# Reading a nanobody interface on a Clostridium perfringens sortase-domain protein

A loop phenylalanine, next to a leucine, is the landmark of this site on a sortase domain-containing protein from Clostridium perfringens. The binder is a nanobody with three variable loops, CDR1 to CDR3.

Target sequence: MEKEKKSTFEIFSVYQENAKDLESEIKTKFSNKEDYEKYLKEQEAKSLFKRDGIDLNSNDRILTLITCGYDFVNARIVVVAKEID

Starting nanobody: QVQLVESGGGSVQAGGSLRLSCAASGKTSSIFLMGWFRQAPGKEREGVAALITIIGITYYADSVKGRFTVSLDNAKNTVYLQMNSLKPEDTALYYCAAIAYGSNVRFRPSNISYWGQGTQVTVSA

Every structure and outcome here comes from computation, with no experimental confirmation. Numbering runs sequentially along each chain, without an antibody scheme. Substitutions are always in the nanobody, and target residues are marked as such. Each mutant is built on and compared with the baseline, the best design so far.

## Mutant 1

Q: Briefly: I52->N/I55->A/I57->E and predicted binding?

A: Impairs it greatly. In the baseline, these CDR2 isoleucines cover target V14, L48, I77 and V79. The mutant cannot be placed reliably, plausibly because polar, charged or very short side chains suit this greasy patch poorly.

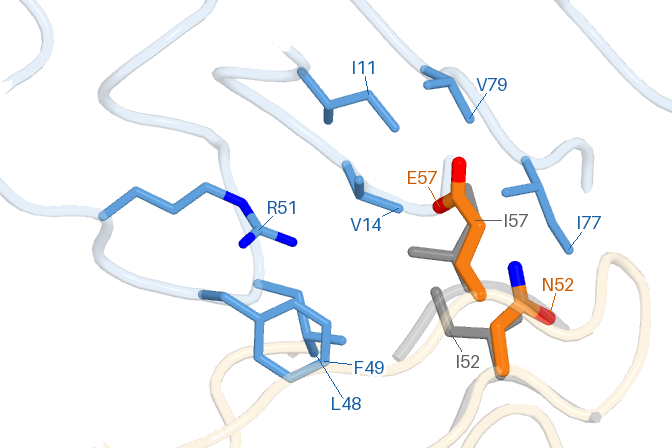
I57->E and I52->N overlaid on the baseline pose near target V14, L48 and V79, with old side chains gray, new ones orange and target residues blue. The close-ups each come from a single predicted structure, whose polar contacts are dashed; the description keeps to bonds found in a majority of the models.

## Mutant 2

Q: Tell me whether L33->A/I52->V/I55->V is predicted to gain or lose affinity.

A: It gains predicted affinity and becomes the baseline. In CDR1, A33 only grazes target L48, where leucine met L48 and F49. V52 keeps target V14 and trades L48 for F49 and I77, while V55 retains I77. Binder F32, I54 and I57 newly reach target Y15, Y70 and I11, respectively. Smaller nonpolar side chains may let the loops settle closer.

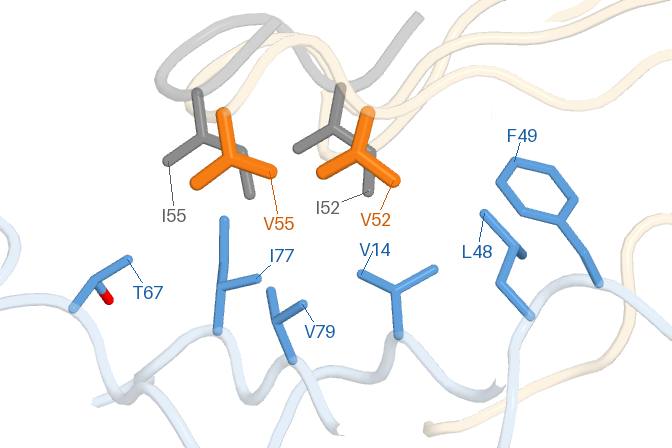
I52->V and I55->V beside target V14, F49 and I77.

## Mutant 3

Q: Would S29->F/I54->A/S110->G be a step backward in predicted binding?

A: No, more like standing still, so the baseline stays. F29 meets target F72, as serine already does. A54 gives up target Y70 and just brushes I77, and position 110 makes no lasting contact either way.

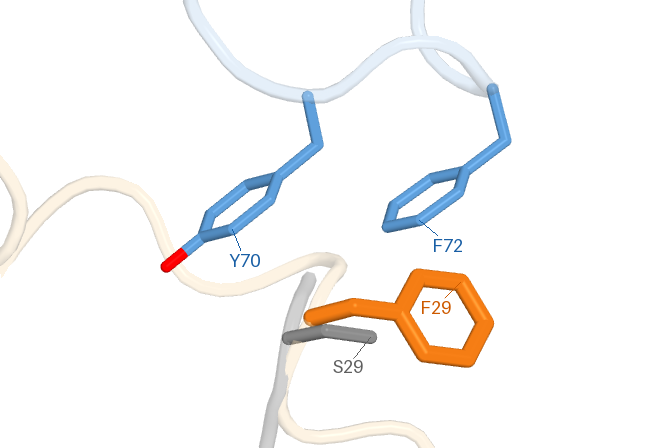
S29->F near target Y70 and F72.

## Mutant 4

Q: Compared with the baseline, does S30->R/Y59->D/Y101->M/F107->A have improved predicted binding?

A: No, predicted binding declines. R30 leans on target F72, and D59 adds a salt bridge to target R51. However, M101 loses target F72, and A107 loses target F49 while keeping its backbone bond to L48. The lost aromatic contacts may outweigh the new charge pair.

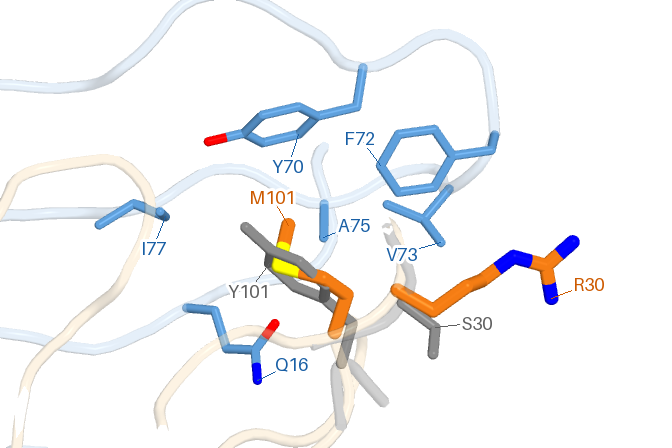
Y101->M and S30->R near target Y70, F72 and V73.

## Mutant 5

Q: What is S30->M/V52->W/Y59->I/R106->Y likely to do to modelled binding?

A: Likely diminish it severely. No dependable pose emerges. Tryptophan may be too bulky for the space V52 fills among target V14, F49 and I77. The mutant also removes R106, which hydrogen-bonds to the target backbone at S47 and F49.

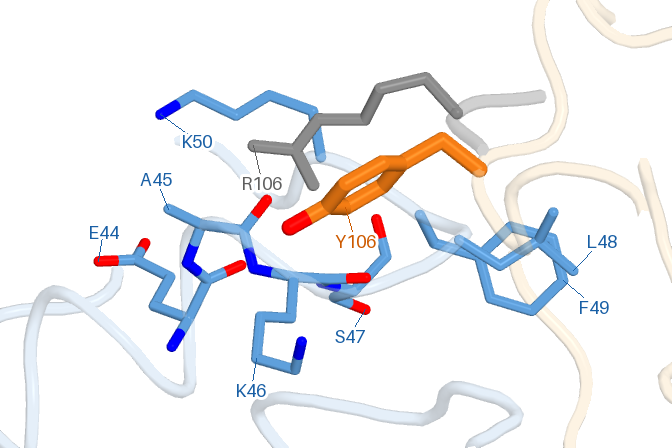
R106->Y overlaid on the baseline pose, beside target S47, F49 and K50.

## Mutant 6

Q: Does S30->T/F32->L/Y59->V/R106->Q do anything to predicted binding?

A: Yes, it weakens it sharply in the model. L32 keeps target Q16 and L48 but loses the ring's reach to Y15 and I77. Q106 rests against target L48 without arginine's backbone bonds. V59 still meets target F49, and T30 holds nothing steadily. Positions 32 and 106 are the likeliest culprits.

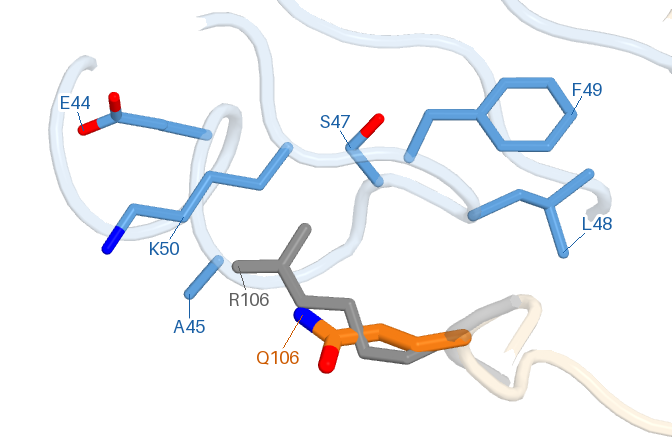
R106->Q beside target S47, L48 and F49.

## Mutant 7

Q: Briefly: A33->V/Y101->H/N104->Y and predicted binding?

A: Impairs it. V33 presses on target L48, and H101 hydrogen-bonds to target Q16 and Y70 but abandons F72 and V73. Y104 lacks asparagine's bonds to the target backbone at Q16 and K46. Binder F32, V52 and R106 also shed contacts, suggesting a wider shift in fit.

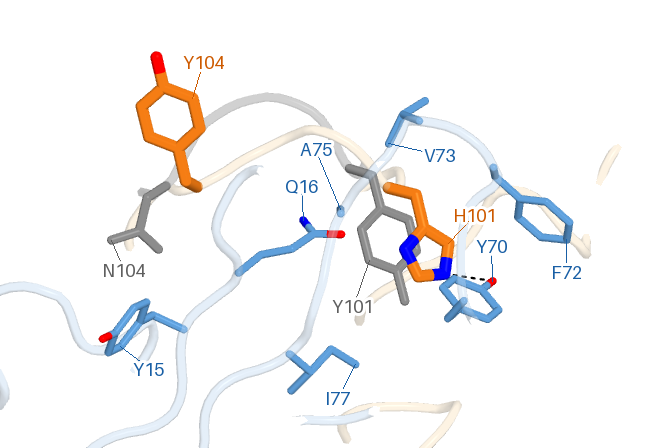
Y101->H and N104->Y near target Q16, Y70 and F72.

## Mutant 8

Q: Tell me whether V55->A/Y59->F/N104->S is predicted to gain or lose affinity.

A: It loses much of its predicted affinity. F59 extends from target F49 to V14 and R51, but A55 lets go of target I77. S104 merely skims target Q16, without asparagine's backbone bonds. Both shortened side chains may fall short of their partners.

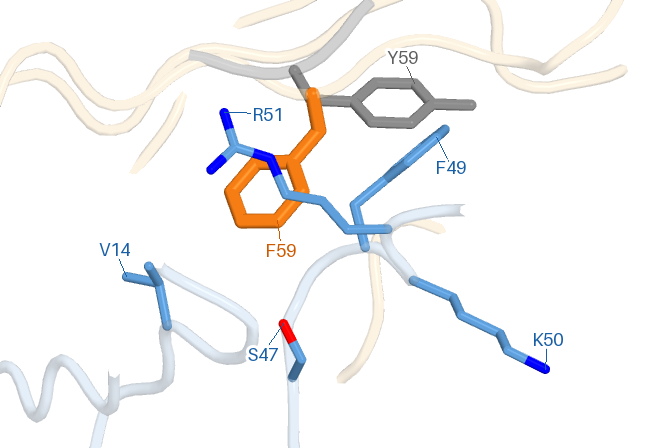
Y59->F beside target V14, F49 and R51.

## Mutant 9

Q: Would A50->R/I57->T/A100->V/N104->Y be a step backward in predicted binding?

A: Yes, predicted binding worsens drastically, and the pose is uncertain. A50 sits against target F49, probably leaving little room for arginine. Threonine brings a hydroxyl to the nonpolar patch of target I11, V14 and V79. Either could contribute, as could losing N104.

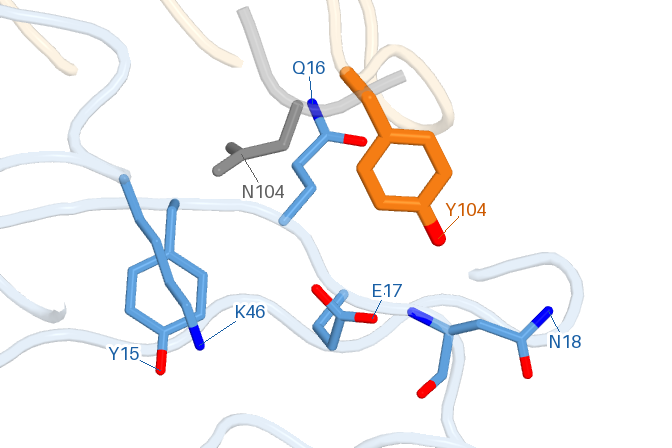
N104->Y near target Y15, Q16 and K46.

## Mutant 10

Q: Compared with the baseline, does V55->A/Y59->I/A100->Y/Y101->G have improved predicted binding?

A: No, predicted binding declines steeply, with no trustworthy placement. Glycine removes the ring lying against target Y70, F72 and V73, and a new ring at 100 may not substitute for it. The side chains facing target I77 and F49 also shrink, so the cause cannot be isolated.

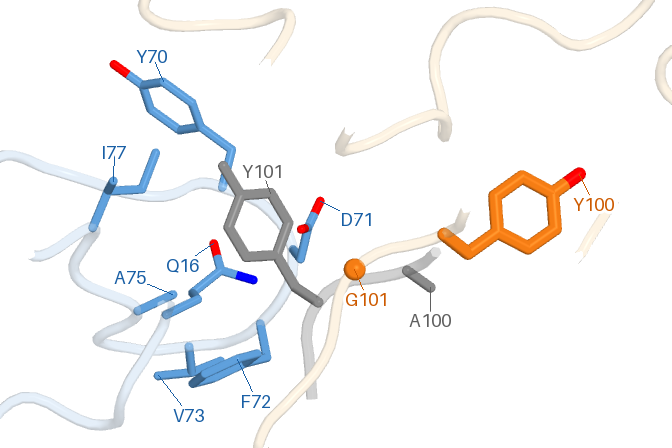
Y101->G and A100->Y near target Q16, Y70 and V73.

## Mutant 11

Q: What is S30->G/G102->Q/R106->G likely to do to modelled binding?

A: Likely diminish it. Q102 preserves the bond to target Q16, which uses the binder's backbone, and position 30 has little contact to lose. G106 forfeits arginine's hydrogen bonds and its contact with target A45 and K50. That is the likeliest cost, despite binder Y101 gaining target Q16 and A75.

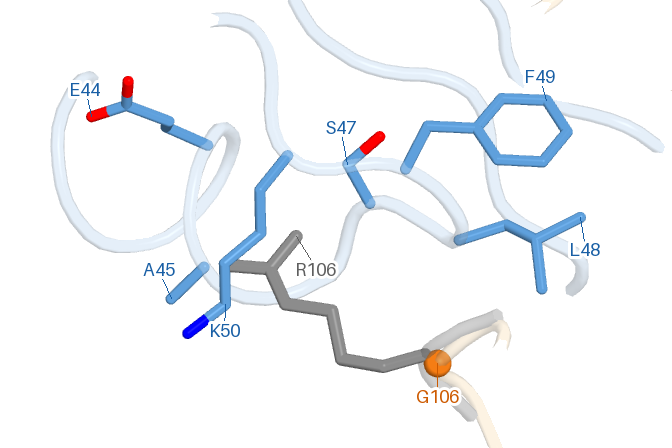
R106->G beside target A45, S47 and K50.

## Mutant 12

Q: Does V52->A/V55->I/I57->Y/G102->S do anything to predicted binding?

A: Yes, it weakens it greatly in the model. A52 loses target F49 and I77, and I55 shifts from target I77 to V14. Y57 adds target F49 and a hydrogen bond to R51 but drops V79, while S102 keeps its backbone bond. Leaving target I77 less covered may cost more than tyrosine supplies.

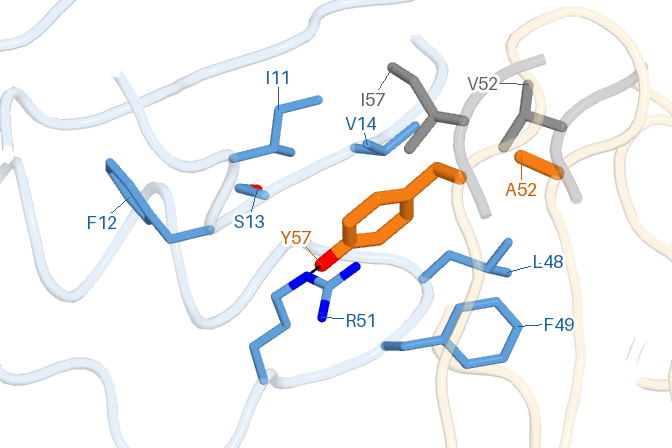
I57->Y and V52->A near target V14, F49 and R51.

## Mutant 13

Q: Briefly: F32->Y/I54->L/R106->K and predicted binding?

A: Essentially no effect, and the baseline stays. Y32 loses target Y15 but keeps Q16, L48 and I77, adding a bond to the Q16 backbone. L54 moves from target Y70 to T67 and I77. K106 bonds to the target backbone at A45 and S47. Retaining a ring and a long cationic side chain apparently preserves their roles.

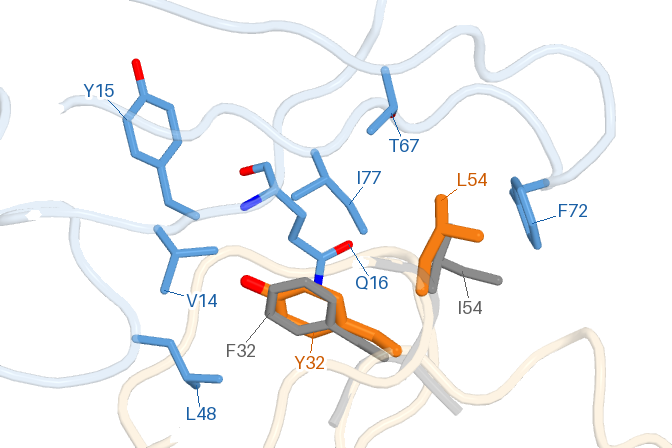
F32->Y and I54->L near target Q16, T67 and I77.

## Mutant 14

Q: Tell me whether F32->L/L51->I/V105->E/F107->N is predicted to gain or lose affinity.

A: It suffers a large predicted loss, and no credible pose is found. L51 and V105 have only glancing contacts in the baseline, whereas F32 and F107 both meet target L48, and F107 also covers F49. Removing both rings probably strips the interface's nonpolar center.

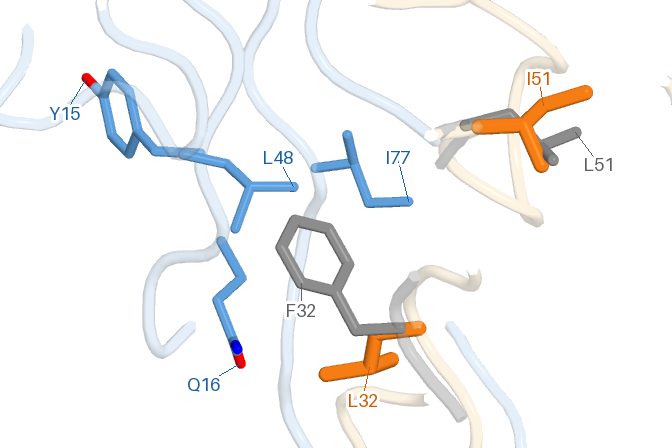
F32->L and L51->I overlaid on the baseline pose, with target Q16, L48 and I77.

## Mutant 15

Q: Would V52->L/I54->V/V55->H be a step backward in predicted binding?

A: Yes, predicted binding is far worse, with no reliable arrangement. Both baseline valines touch target I77. Leucine branches differently and histidine is larger and polar, so either might disturb that fit. Shortening I54, beside target Y70, seems a less likely cause, given mutant 3.

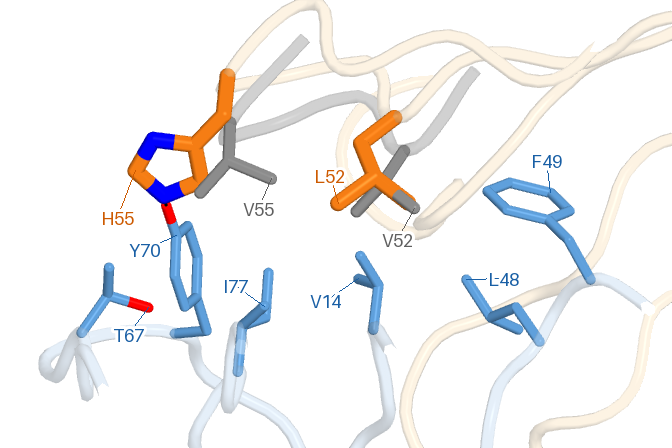
V52->L and V55->H near target V14, F49 and I77.

## Mutant 16

Q: Compared with the baseline, does I54->A/I57->V/S103->N/V105->G have improved predicted binding?

A: Yes, predicted binding improves, and this becomes the baseline. V57 keeps target V14 and exchanges I11 and V79 for F49. A54 still meets target Y70, N103 keeps the backbone bond to target Q16, and G105 remains peripheral. Binder Y101 gains target Q16 and A75, while R106 moves a backbone bond from target F49 to E44. Trimming may ease the fit, but no single substitution can take the credit.

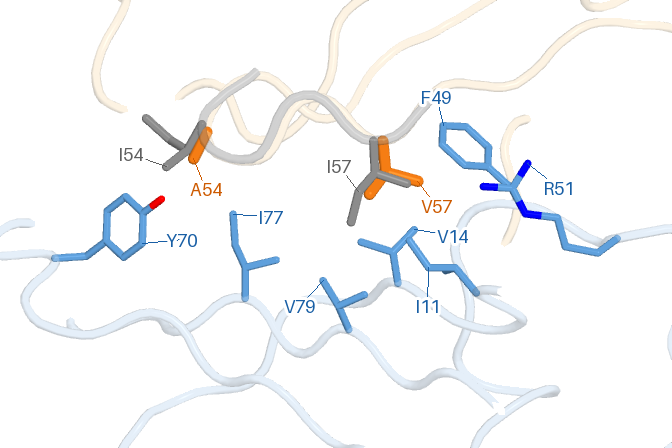
I57->V and I54->A near target V14, F49 and Y70.

## Mutant 17

Q: What is S29->F/A33->L/R108->L/I112->F likely to do to modelled binding?

A: Likely diminish it severely. F29 gains target F72 and L33 regains target F49, while positions 108 and 112 stay clear. Yet binder F32, A54 and V57 lose target Y15, Y70 and F49, respectively. Bulk at 33 may displace its neighbors, consistent with mutants 2 and 7, though the contacts hardly explain so large a drop.

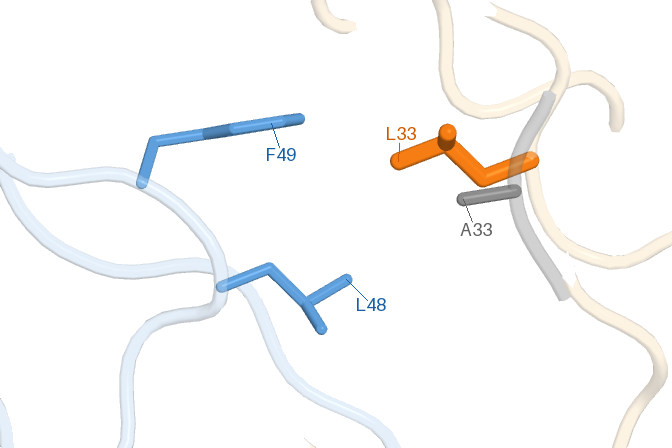
A33->L beside target L48 and F49.

## Mutant 18

Q: Does F32->V/Y59->F/G105->N/R106->L do anything to predicted binding?

A: Yes, it weakens it drastically in the model, leaving the pose unresolved. Valine probably cannot span target Y15, Q16, L48 and I77 as F32 does. Leucine cannot reproduce R106's hydrogen bonds or its salt bridge, in this baseline, to target E44.

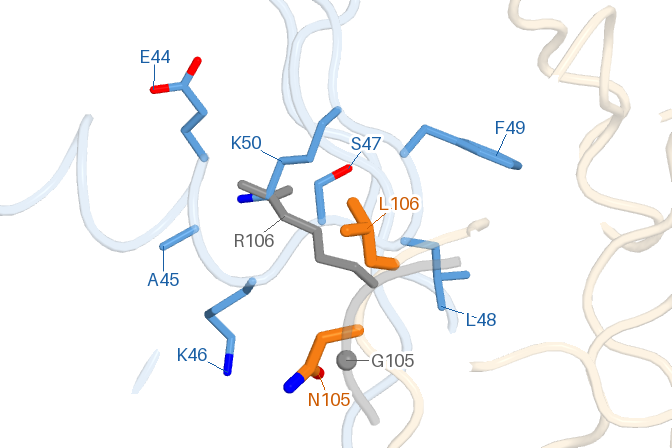
R106->L and G105->N near target E44, S47 and K50.

## What this target wants

The best design is mutant 16, combining L33->A/I52->V/I55->V with I54->A/I57->V/S103->N/V105->G. Its predicted binding is far better than the start's, with moderate confidence in the interface.

Final nanobody: QVQLVESGGGSVQAGGSLRLSCAASGKTSSIFAMGWFRQAPGKEREGVAALVTAVGVTYYADSVKGRFTVSLDNAKNTVYLQMNSLKPEDTALYYCAAIAYGNNGRFRPSNISYWGQGTQVTVSA

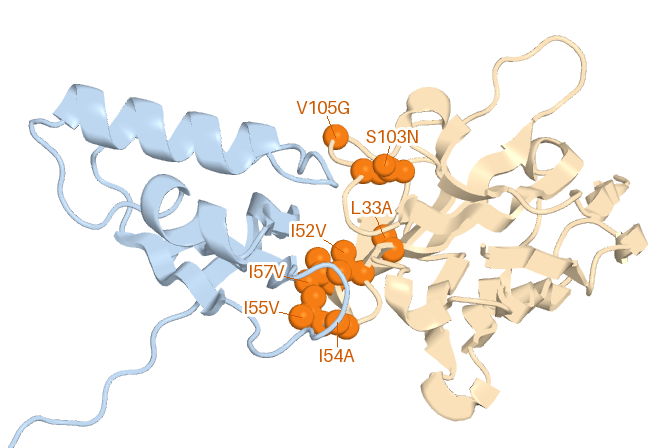
The final complex, with the target pale blue, the binder pale orange and side chains that differ from the start as orange spheres.

Because substitutions always come in groups, each positional preference is an inference. The predictions favor compact nonpolar side chains over target V14, F49 and I77: valine at binder 52, 55 and 57, with alanine at 33 and 50. They also favor rings: phenylalanine or tyrosine at 32 against target L48 and I77, F107 and Y59 against target F49, and Y101 beside target V73 and A75.

On the polar side, they favor backbone hydrogen bonds from binder 102 and 103 to target Q16, with N104 alongside, and from binder 107 to target L48. Position 106 appears to need arginine or lysine to reach the target backbone around E44 to S47.

The predictions disfavor bulky or polar replacements for the CDR2 valines, alanine at 52 or 55, added bulk at 33, loss of the rings and an uncharged residue at 106. A new salt bridge or hydrogen bond to target R51 does not rescue modelled binding when central nonpolar contacts are lost.